# Tuning a helical minibinder against a Burkholderiaceae calcium-binding protein

The starting design is a 64-residue minibinder that lays its second and third helices against a calcium-binding protein from Burkholderiaceae. All structures and outcomes here come from computed predictions of each variant's interface, not from measurements.

The target, which may be one domain of the full protein: MATSAVDAKREHRITMEIVVDTYTAEECATAWYCYLEDQLAFPFKARVRQAMTASPLHIGESVTVIALAHDQLCRHAIFVVVRHGTREIVVPLAQLVPVASNRNTREAVADWHYWHDHGYSF

The starting binder: SNLTPRQLARRARREAEWRGEPGLMPVVRQFMEDLRAAGLDNAEVRRLANRLIRRSRRAWRAAQ

Computed backbone of the complex, before any changes:
């Protein structure tokens, strides 16, 4: 699974810190929510990295991420509230790449991208 | 605070039980802060936080 030193460190953090001692999908989802709430420094700017069916955002657009969505909305994936123009909308965190944000935010989003992009679920 | 990690976990568990599900995440946030102040590293803090969440939910379901 891990193919580099960076991937191995990220897999270790996910397995041994983020989702450690979780045994159900609900527990795993809550653990991710807790980790991201703790690490993400809101607000932060982000760019759209992929189109997704449930999101109106297009690749290359810029948004400001202002909060995690409510934990009840994050039972199957992590969603965030973004400011886009004059609107606040809820979009998947997987869709976004932080721009010019602090290290904790960049690393936490990268951890979520790794989970999502490798097909893990909860 | 001079509380040990075990004592902090017991206190957090009682607070979560009193508040119910809507109050869980604020309790978890405070618990993690207390553990860090007590000197625990990130891995231990996260392990204990995940355990608190699991045990609190188990207790609420048993009370249903």
């Amino acid at each position: 699974m891990a193919t580099s030193a960076v991937d191995a460190k990220r897999e270790h953090r996910i397995t041994m810190e983020i989702v450690v001692d979780t045994y159900t999908a609900e527990e795993c989802a809550t653990a991710w929510y807790c980790y991201l709430e703790d690490q993400l420094a809101f607000p932060f700017k982000a760019r759209v990295r992929q189109a997704m069916t449930a999101s109106p955002l297009h690749i290359g657009e810029s948004v400001t991420v202002i909060a995690l969505a409510h934990d009840q909305l994050c039972r199957h994936a992590i969603f965030v509230v973004v400011r886009h123009g004059t609107r606040e909308i809820v979009v998947p965190l997987a869709q976004l790449v932080p721009v010019a944000s602090n290290r904790n935010t960049r690393e936490a989003v990268a951890d979520w991208h790794y989970w999502h992009d490798h097909g893990y679920s909860f | 605070s001079n509380l040990t990690p075990r004592q902090l976990a017991r206190r957090a568990r009682r607070e979560a039980e009193w508040r119910g599900e809507p109050g869980l995440m604020p309790v978890v946030r405070q618990f993690m802060e207390d553990l860090r102040a007590a000197g625990l590293d990130n891995a231990e803090v996260r392990r204990l936080a995940n355990r608190l969440i699991r045990r609190s939910r188990r207790a609420w379901r048993a009370a249903q």

On binder helix 2, M25 and M32 rest against target C34, while R29 and R36 form salt bridges with target E37 and D38, respectively. Helix 3 runs from target E17, past the loop around target V20, to target E26 and T30. Each round makes one change to the parent, meaning the best design so far, and is judged against it.

## Helix 2 at target E37

Round 1 tries R29N, and the variant ranks far lower than the parent. Binder R29 lies against target E37 and pairs with its negative charge. Asparagine is neutral and much shorter, and the prediction no longer places the binder with confidence. Losing both reach and charge is the likely cause, and R29 stays.

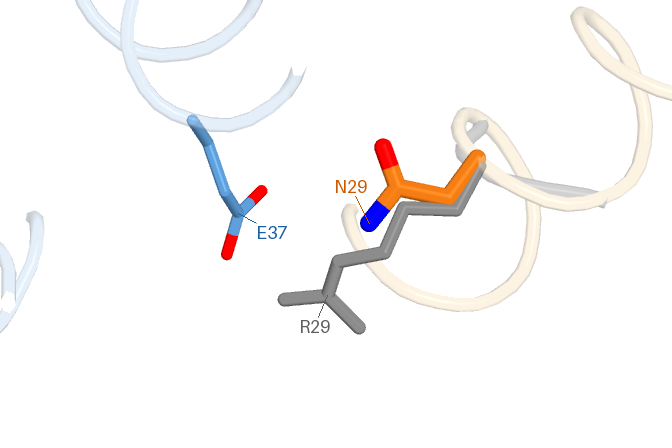
R29N laid onto the parent's pose, with the old side chain in gray, the new one in orange and target E37 in blue. In every panel, a dashed line is a polar contact in that particular model; some don't hold up in repeat predictions, and the text doesn't count them.

## Helix 3 along the target loop

Round 2 makes R47E, which is predicted to be very harmful. In the parent, R47 touches target V20 without forming a salt bridge; the variant has no dependable placement. Glutamate may offer V20 less nonpolar surface, and it also brings negative charge toward an acidic target. The arginine is kept.

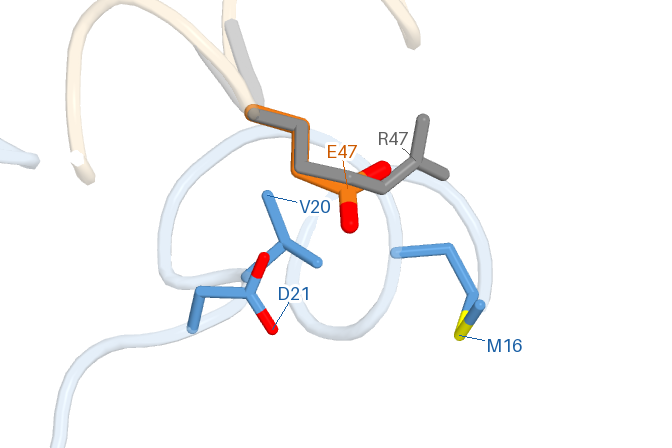
R47E overlaid on the parent's pose, with target M16, V20 and D21.

In round 3, N50W underperforms by a wide margin in silico. Binder N50 hydrogen-bonds to the backbone of target I18 and V20 and sits against target T22. Tryptophan is probably too bulky for this spot and cannot reproduce the amide's bonding geometry, though the variant's position is too uncertain to show a particular clash.

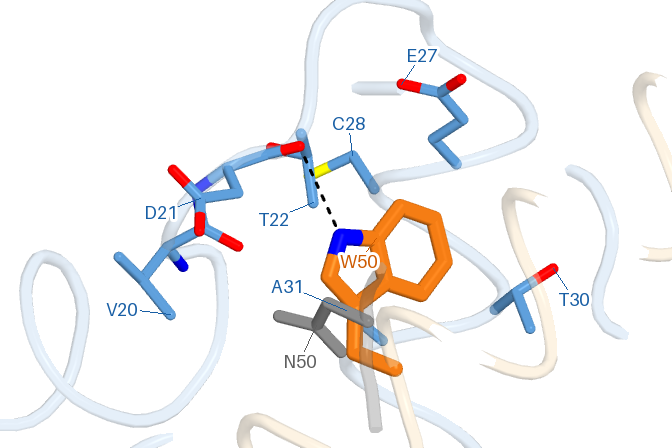
N50W among target V20, D21, T22, E27, C28, T30 and A31.

Round 4 puts a smaller residue at the same position, N50V, and ranks far lower too. Again no clear docking emerges. Valine is close to asparagine in size, so bulk cannot explain both results. Its side chain has no way to hydrogen-bond to the target backbone, which suggests that those polar contacts matter. N50 remains.

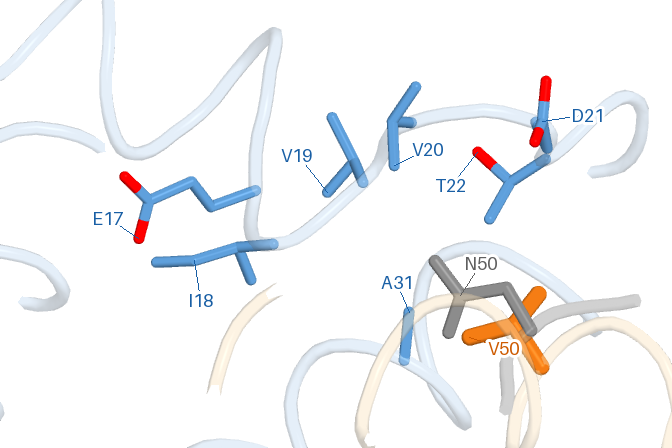
N50V with target residues E17 through T22 and A31.

With R54F in round 5, the modelled interaction gets weaker. Binder R54 hydrogen-bonds to the backbone of target D21 and lies along target Y23 and E27. A rigid phenyl ring cannot make that bond and may follow this surface less well than a flexible chain. The variant is not placed reliably enough to tell which matters, and it is set aside.

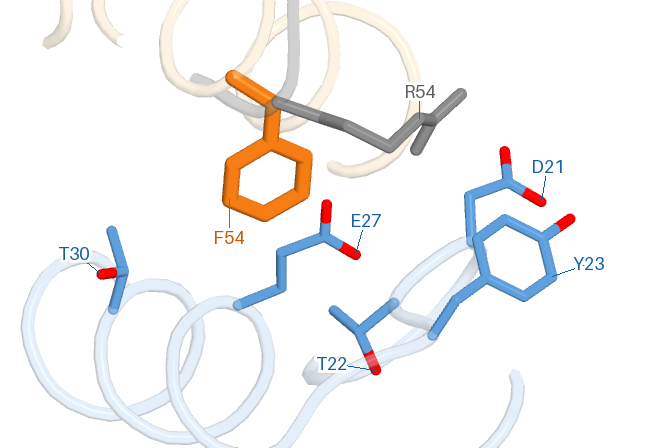
R54F beside target D21, T22, Y23, E27 and T30.

## Helix 2 beside the contact surface

Round 6 introduces E33Q, which ranks higher than the parent. Neither glutamate nor glutamine at binder position 33 keeps a consistent contact with the target, so contacts do not explain the gain. One possibility is that removing a negative charge eases longer-range repulsion from the acidic surface. E33Q is carried forward.

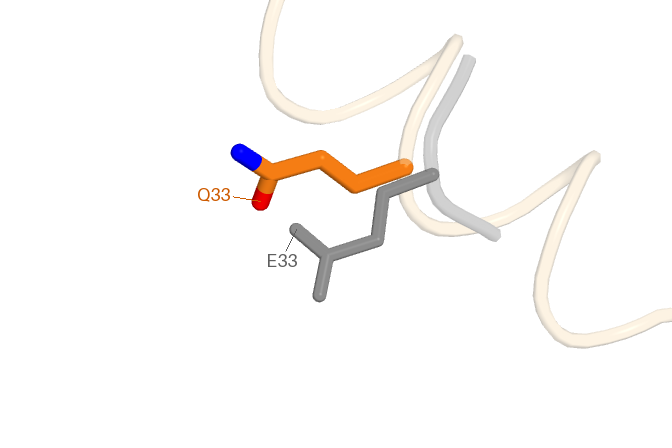
E33Q on the binder, with no target residue near enough to draw.

## Helix 3 from target E17 to T30

Round 7 tests N50F on the new parent, and the modelled interaction gets much weaker. Phenylalanine has no polar group to replace the bonds from N50 to the backbone of target I18 and V20, and the complex loses its well-defined arrangement. As with tryptophan and valine, nonpolar surface seems a poor trade for the amide.

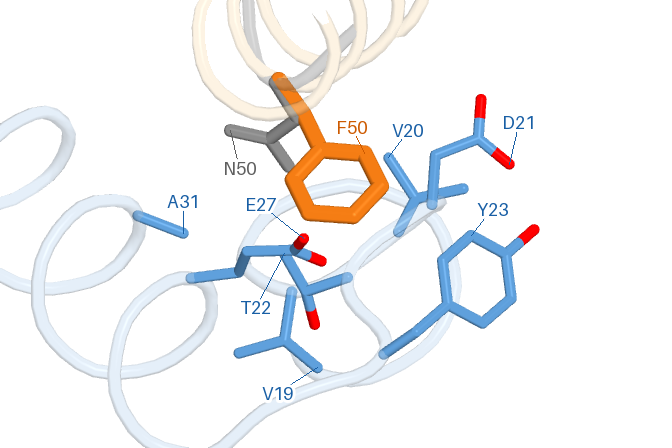
N50F laid onto the parent's pose, with target V19 through Y23, E27 and A31.

R46E, in round 8, ranks far lower. Binder R46 rests against target E17 and Y35 and forms a salt bridge with target D38. Glutamate would put a negative charge near both acidic residues, plausibly turning attraction into repulsion. The prediction finds no convincing placement for this variant, and R46 stays.

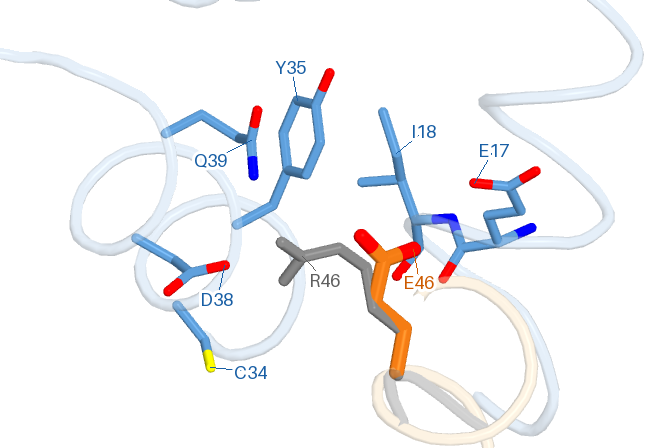
R46E overlaid on the parent's pose, with target E17, I18, C34, Y35, D38 and Q39.

Round 9 brings N50S, predicted to be very harmful. Serine is small and can hydrogen-bond, yet the binder's position again becomes uncertain. Its hydroxyl probably cannot span the distance to the target backbone as asparagine's amide does. Together, the substitutions at binder position 50 suggest that length and bonding geometry must both match, and that polarity alone is not enough.

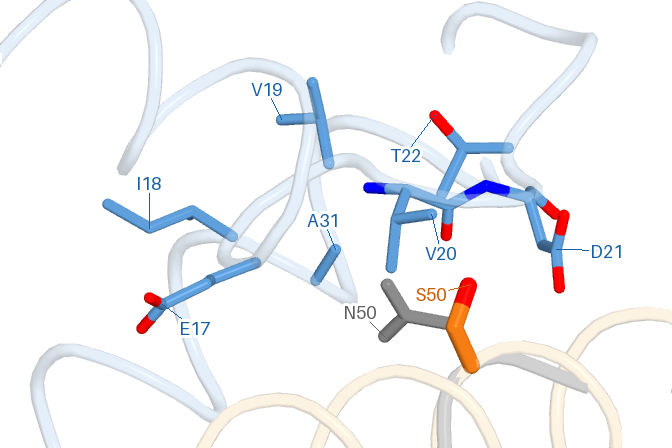
N50S with target residues E17 through T22 and A31.

In round 10, R57Y outperforms the parent by a wide margin in silico. Binder R57 lies against target E26 and T30 and hydrogen-bonds to T30. Tyrosine keeps a bond to T30, rests against target E26 and E27, and adds a hydrogen bond to target R75. Its ring may cover the glutamates' nonpolar stems, while its hydroxyl can accept a bond from R75, which an arginine side chain cannot.

Other contacts shift as well. Binder I53 now touches target E27, and binder R61 moves its salt bridge from target E26 to E27. Binder A43 leaves target E17, and binder R54 loses its bond to the target D21 backbone. The gain may therefore partly reflect a reseating of the helix. R57Y joins E33Q in the parent.

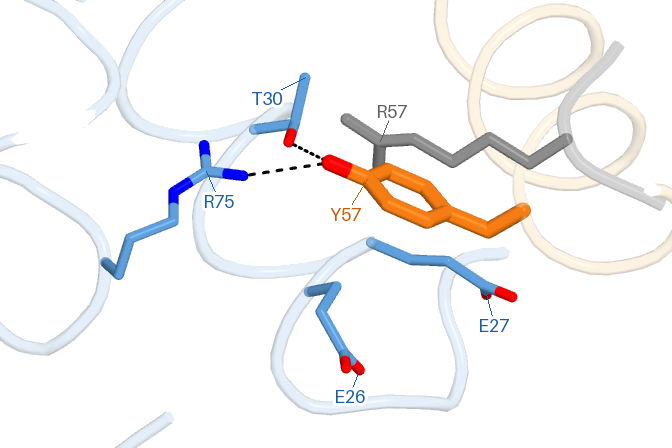
R57Y with target E26, E27, T30 and R75.

## Helix 1, away from the target

Round 11 makes R13L, and the variant ranks about level with the parent. Neither side chain at this binder position has a lasting contact with the target, which probably explains why so large a chemical difference goes unnoticed. The parent keeps R13.

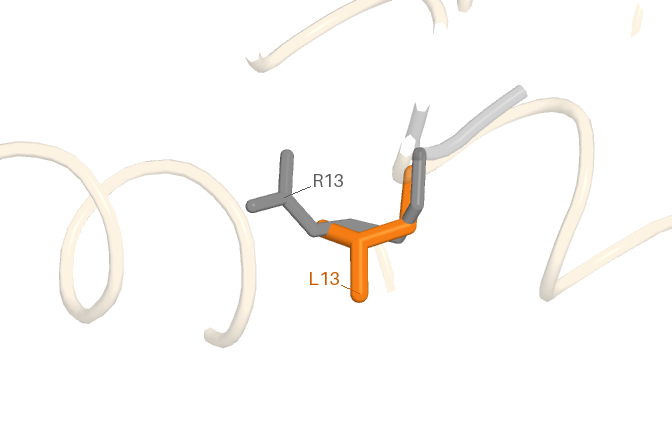
R13L on the binder, with no target residue close enough to show.

## Helix 2 along target C34 and D38

R36K, in round 12, is predicted to be harmless but brings no gain. Lysine preserves the salt bridge to target D38, suggesting that either positive side chain serves here. Binder M32 loses contact with target C34 at no apparent cost. The change is not adopted.

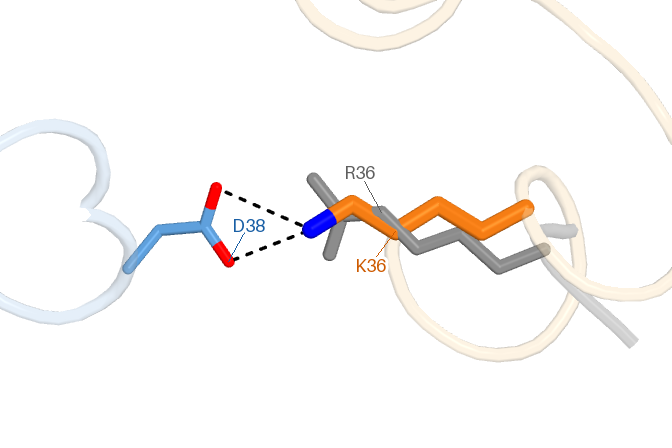
R36K beside target D38.

Round 13 tries M25V, and the modelled interaction gets stronger. In the current parent, M25 touches target Y33, C34 and D71, and valine touches the same residues. Elsewhere, binder R29 gains close contact with target E37, while binder M32 loses target C34 and binder R46 loses its salt bridge to target D38.

These mixed shifts do not clearly explain the result. A compact side chain may let helix 2 sit more snugly, and valine has less flexibility to give up than methionine. M25V is carried forward.

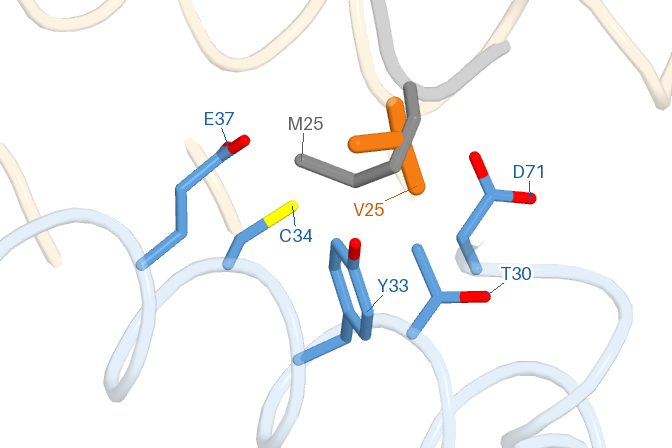
M25V with target T30, Y33, C34, E37 and D71.

## Helix 3 around target E27

In round 14, R54M performs on a par with the parent in silico. Methionine lies along target Y23 and E27 just as arginine does, so a long, flexible chain may matter more here than charge. That would fit the lower ranking of R54F, although that change was made in a parent that still had the bond to target D21 to lose. R54 is retained.

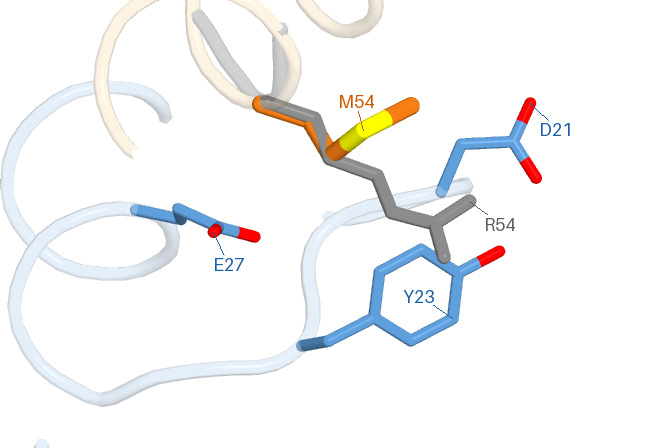
R54M beside target D21, Y23 and E27.

Round 15 tests Y57E, which ranks lower. Glutamate still touches target E27, but it gives up tyrosine's hydrogen bonds to target T30 and R75 and sets a negative charge close to target E26 and E27. Lost bonds and repulsion probably both contribute, and Y57 stays.

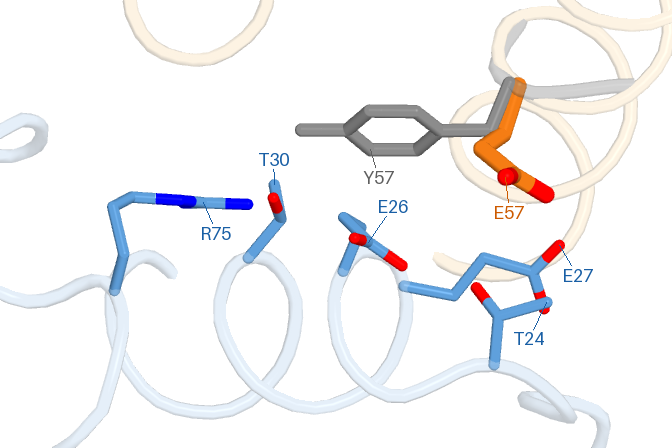
Y57E with target T24, E26, E27, T30 and R75.

## Helix 2 at target D38

Round 16 repeats R36K, now in the parent carrying V25, and the modelled interaction is essentially unchanged. Lysine again takes over arginine's salt bridge with target D38. The same result in both parents supports the idea that this site responds mainly to charge. The parent keeps R36.

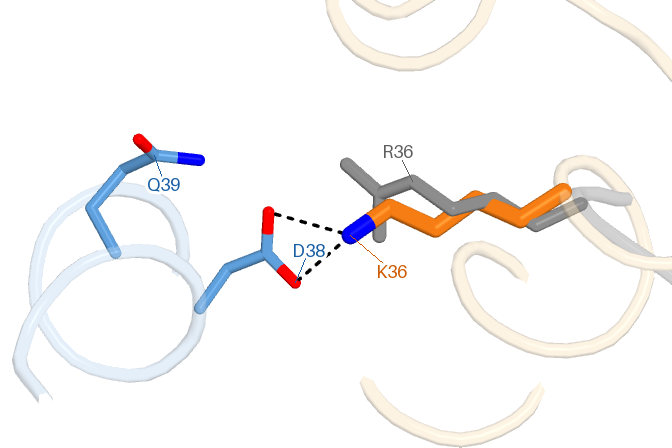
R36K with target D38 and Q39.

## The interface as a whole

The best design is the one from round 13. It carries M25V, E33Q and R57Y, ranks far higher than the start, and has a confidently predicted interface.

Its sequence: SNLTPRQLARRARREAEWRGEPGLVPVVRQFMQDLRAAGLDNAEVRRLANRLIRRSYRAWRAAQ

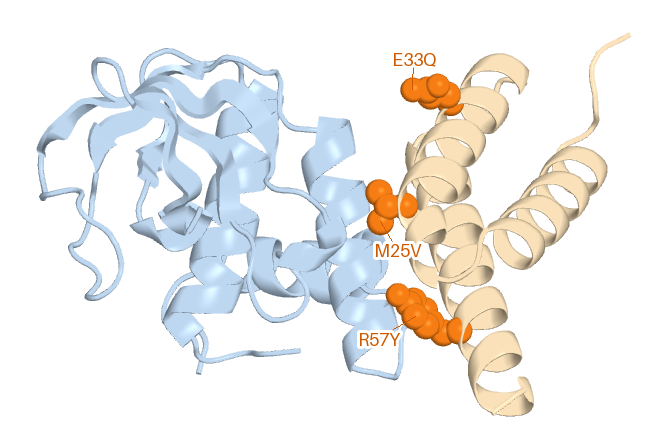
The final complex, with the target in pale blue, the binder in pale orange and the side chains changed by M25V, E33Q and R57Y as orange spheres.

On binder helix 3, the predictions favor asparagine at position 50, bonded to the backbone of target I18 and V20, and tyrosine at 57, bonded to target T30 and R75. Between them, I53 covers target E27, T30 and A31, and position 54 suits a long, flexible chain such as arginine or methionine. Binder R46 rests on target E17 and Y35, and binder R61 pairs with target E27.

On helix 2, they favor valine over methionine at 25, arginine at 29 for target E37, neutral glutamine over glutamate at 33, and either arginine or lysine at 36 for target D38. Binder L24, V28 and M32 add packing, and binder E21 reaches target Q72 and R75, though these positions, like 53 and 61, were never varied.

The predictions argue against replacing N50, trading R29 for a short neutral residue, putting phenylalanine at 54, or placing glutamate at 46, 47 or 57. Overall they favor a mostly positive face against this acidic target, with compact nonpolar packing near target C34 and well-matched hydrogen-bonding side chains at binder positions 50 and 57.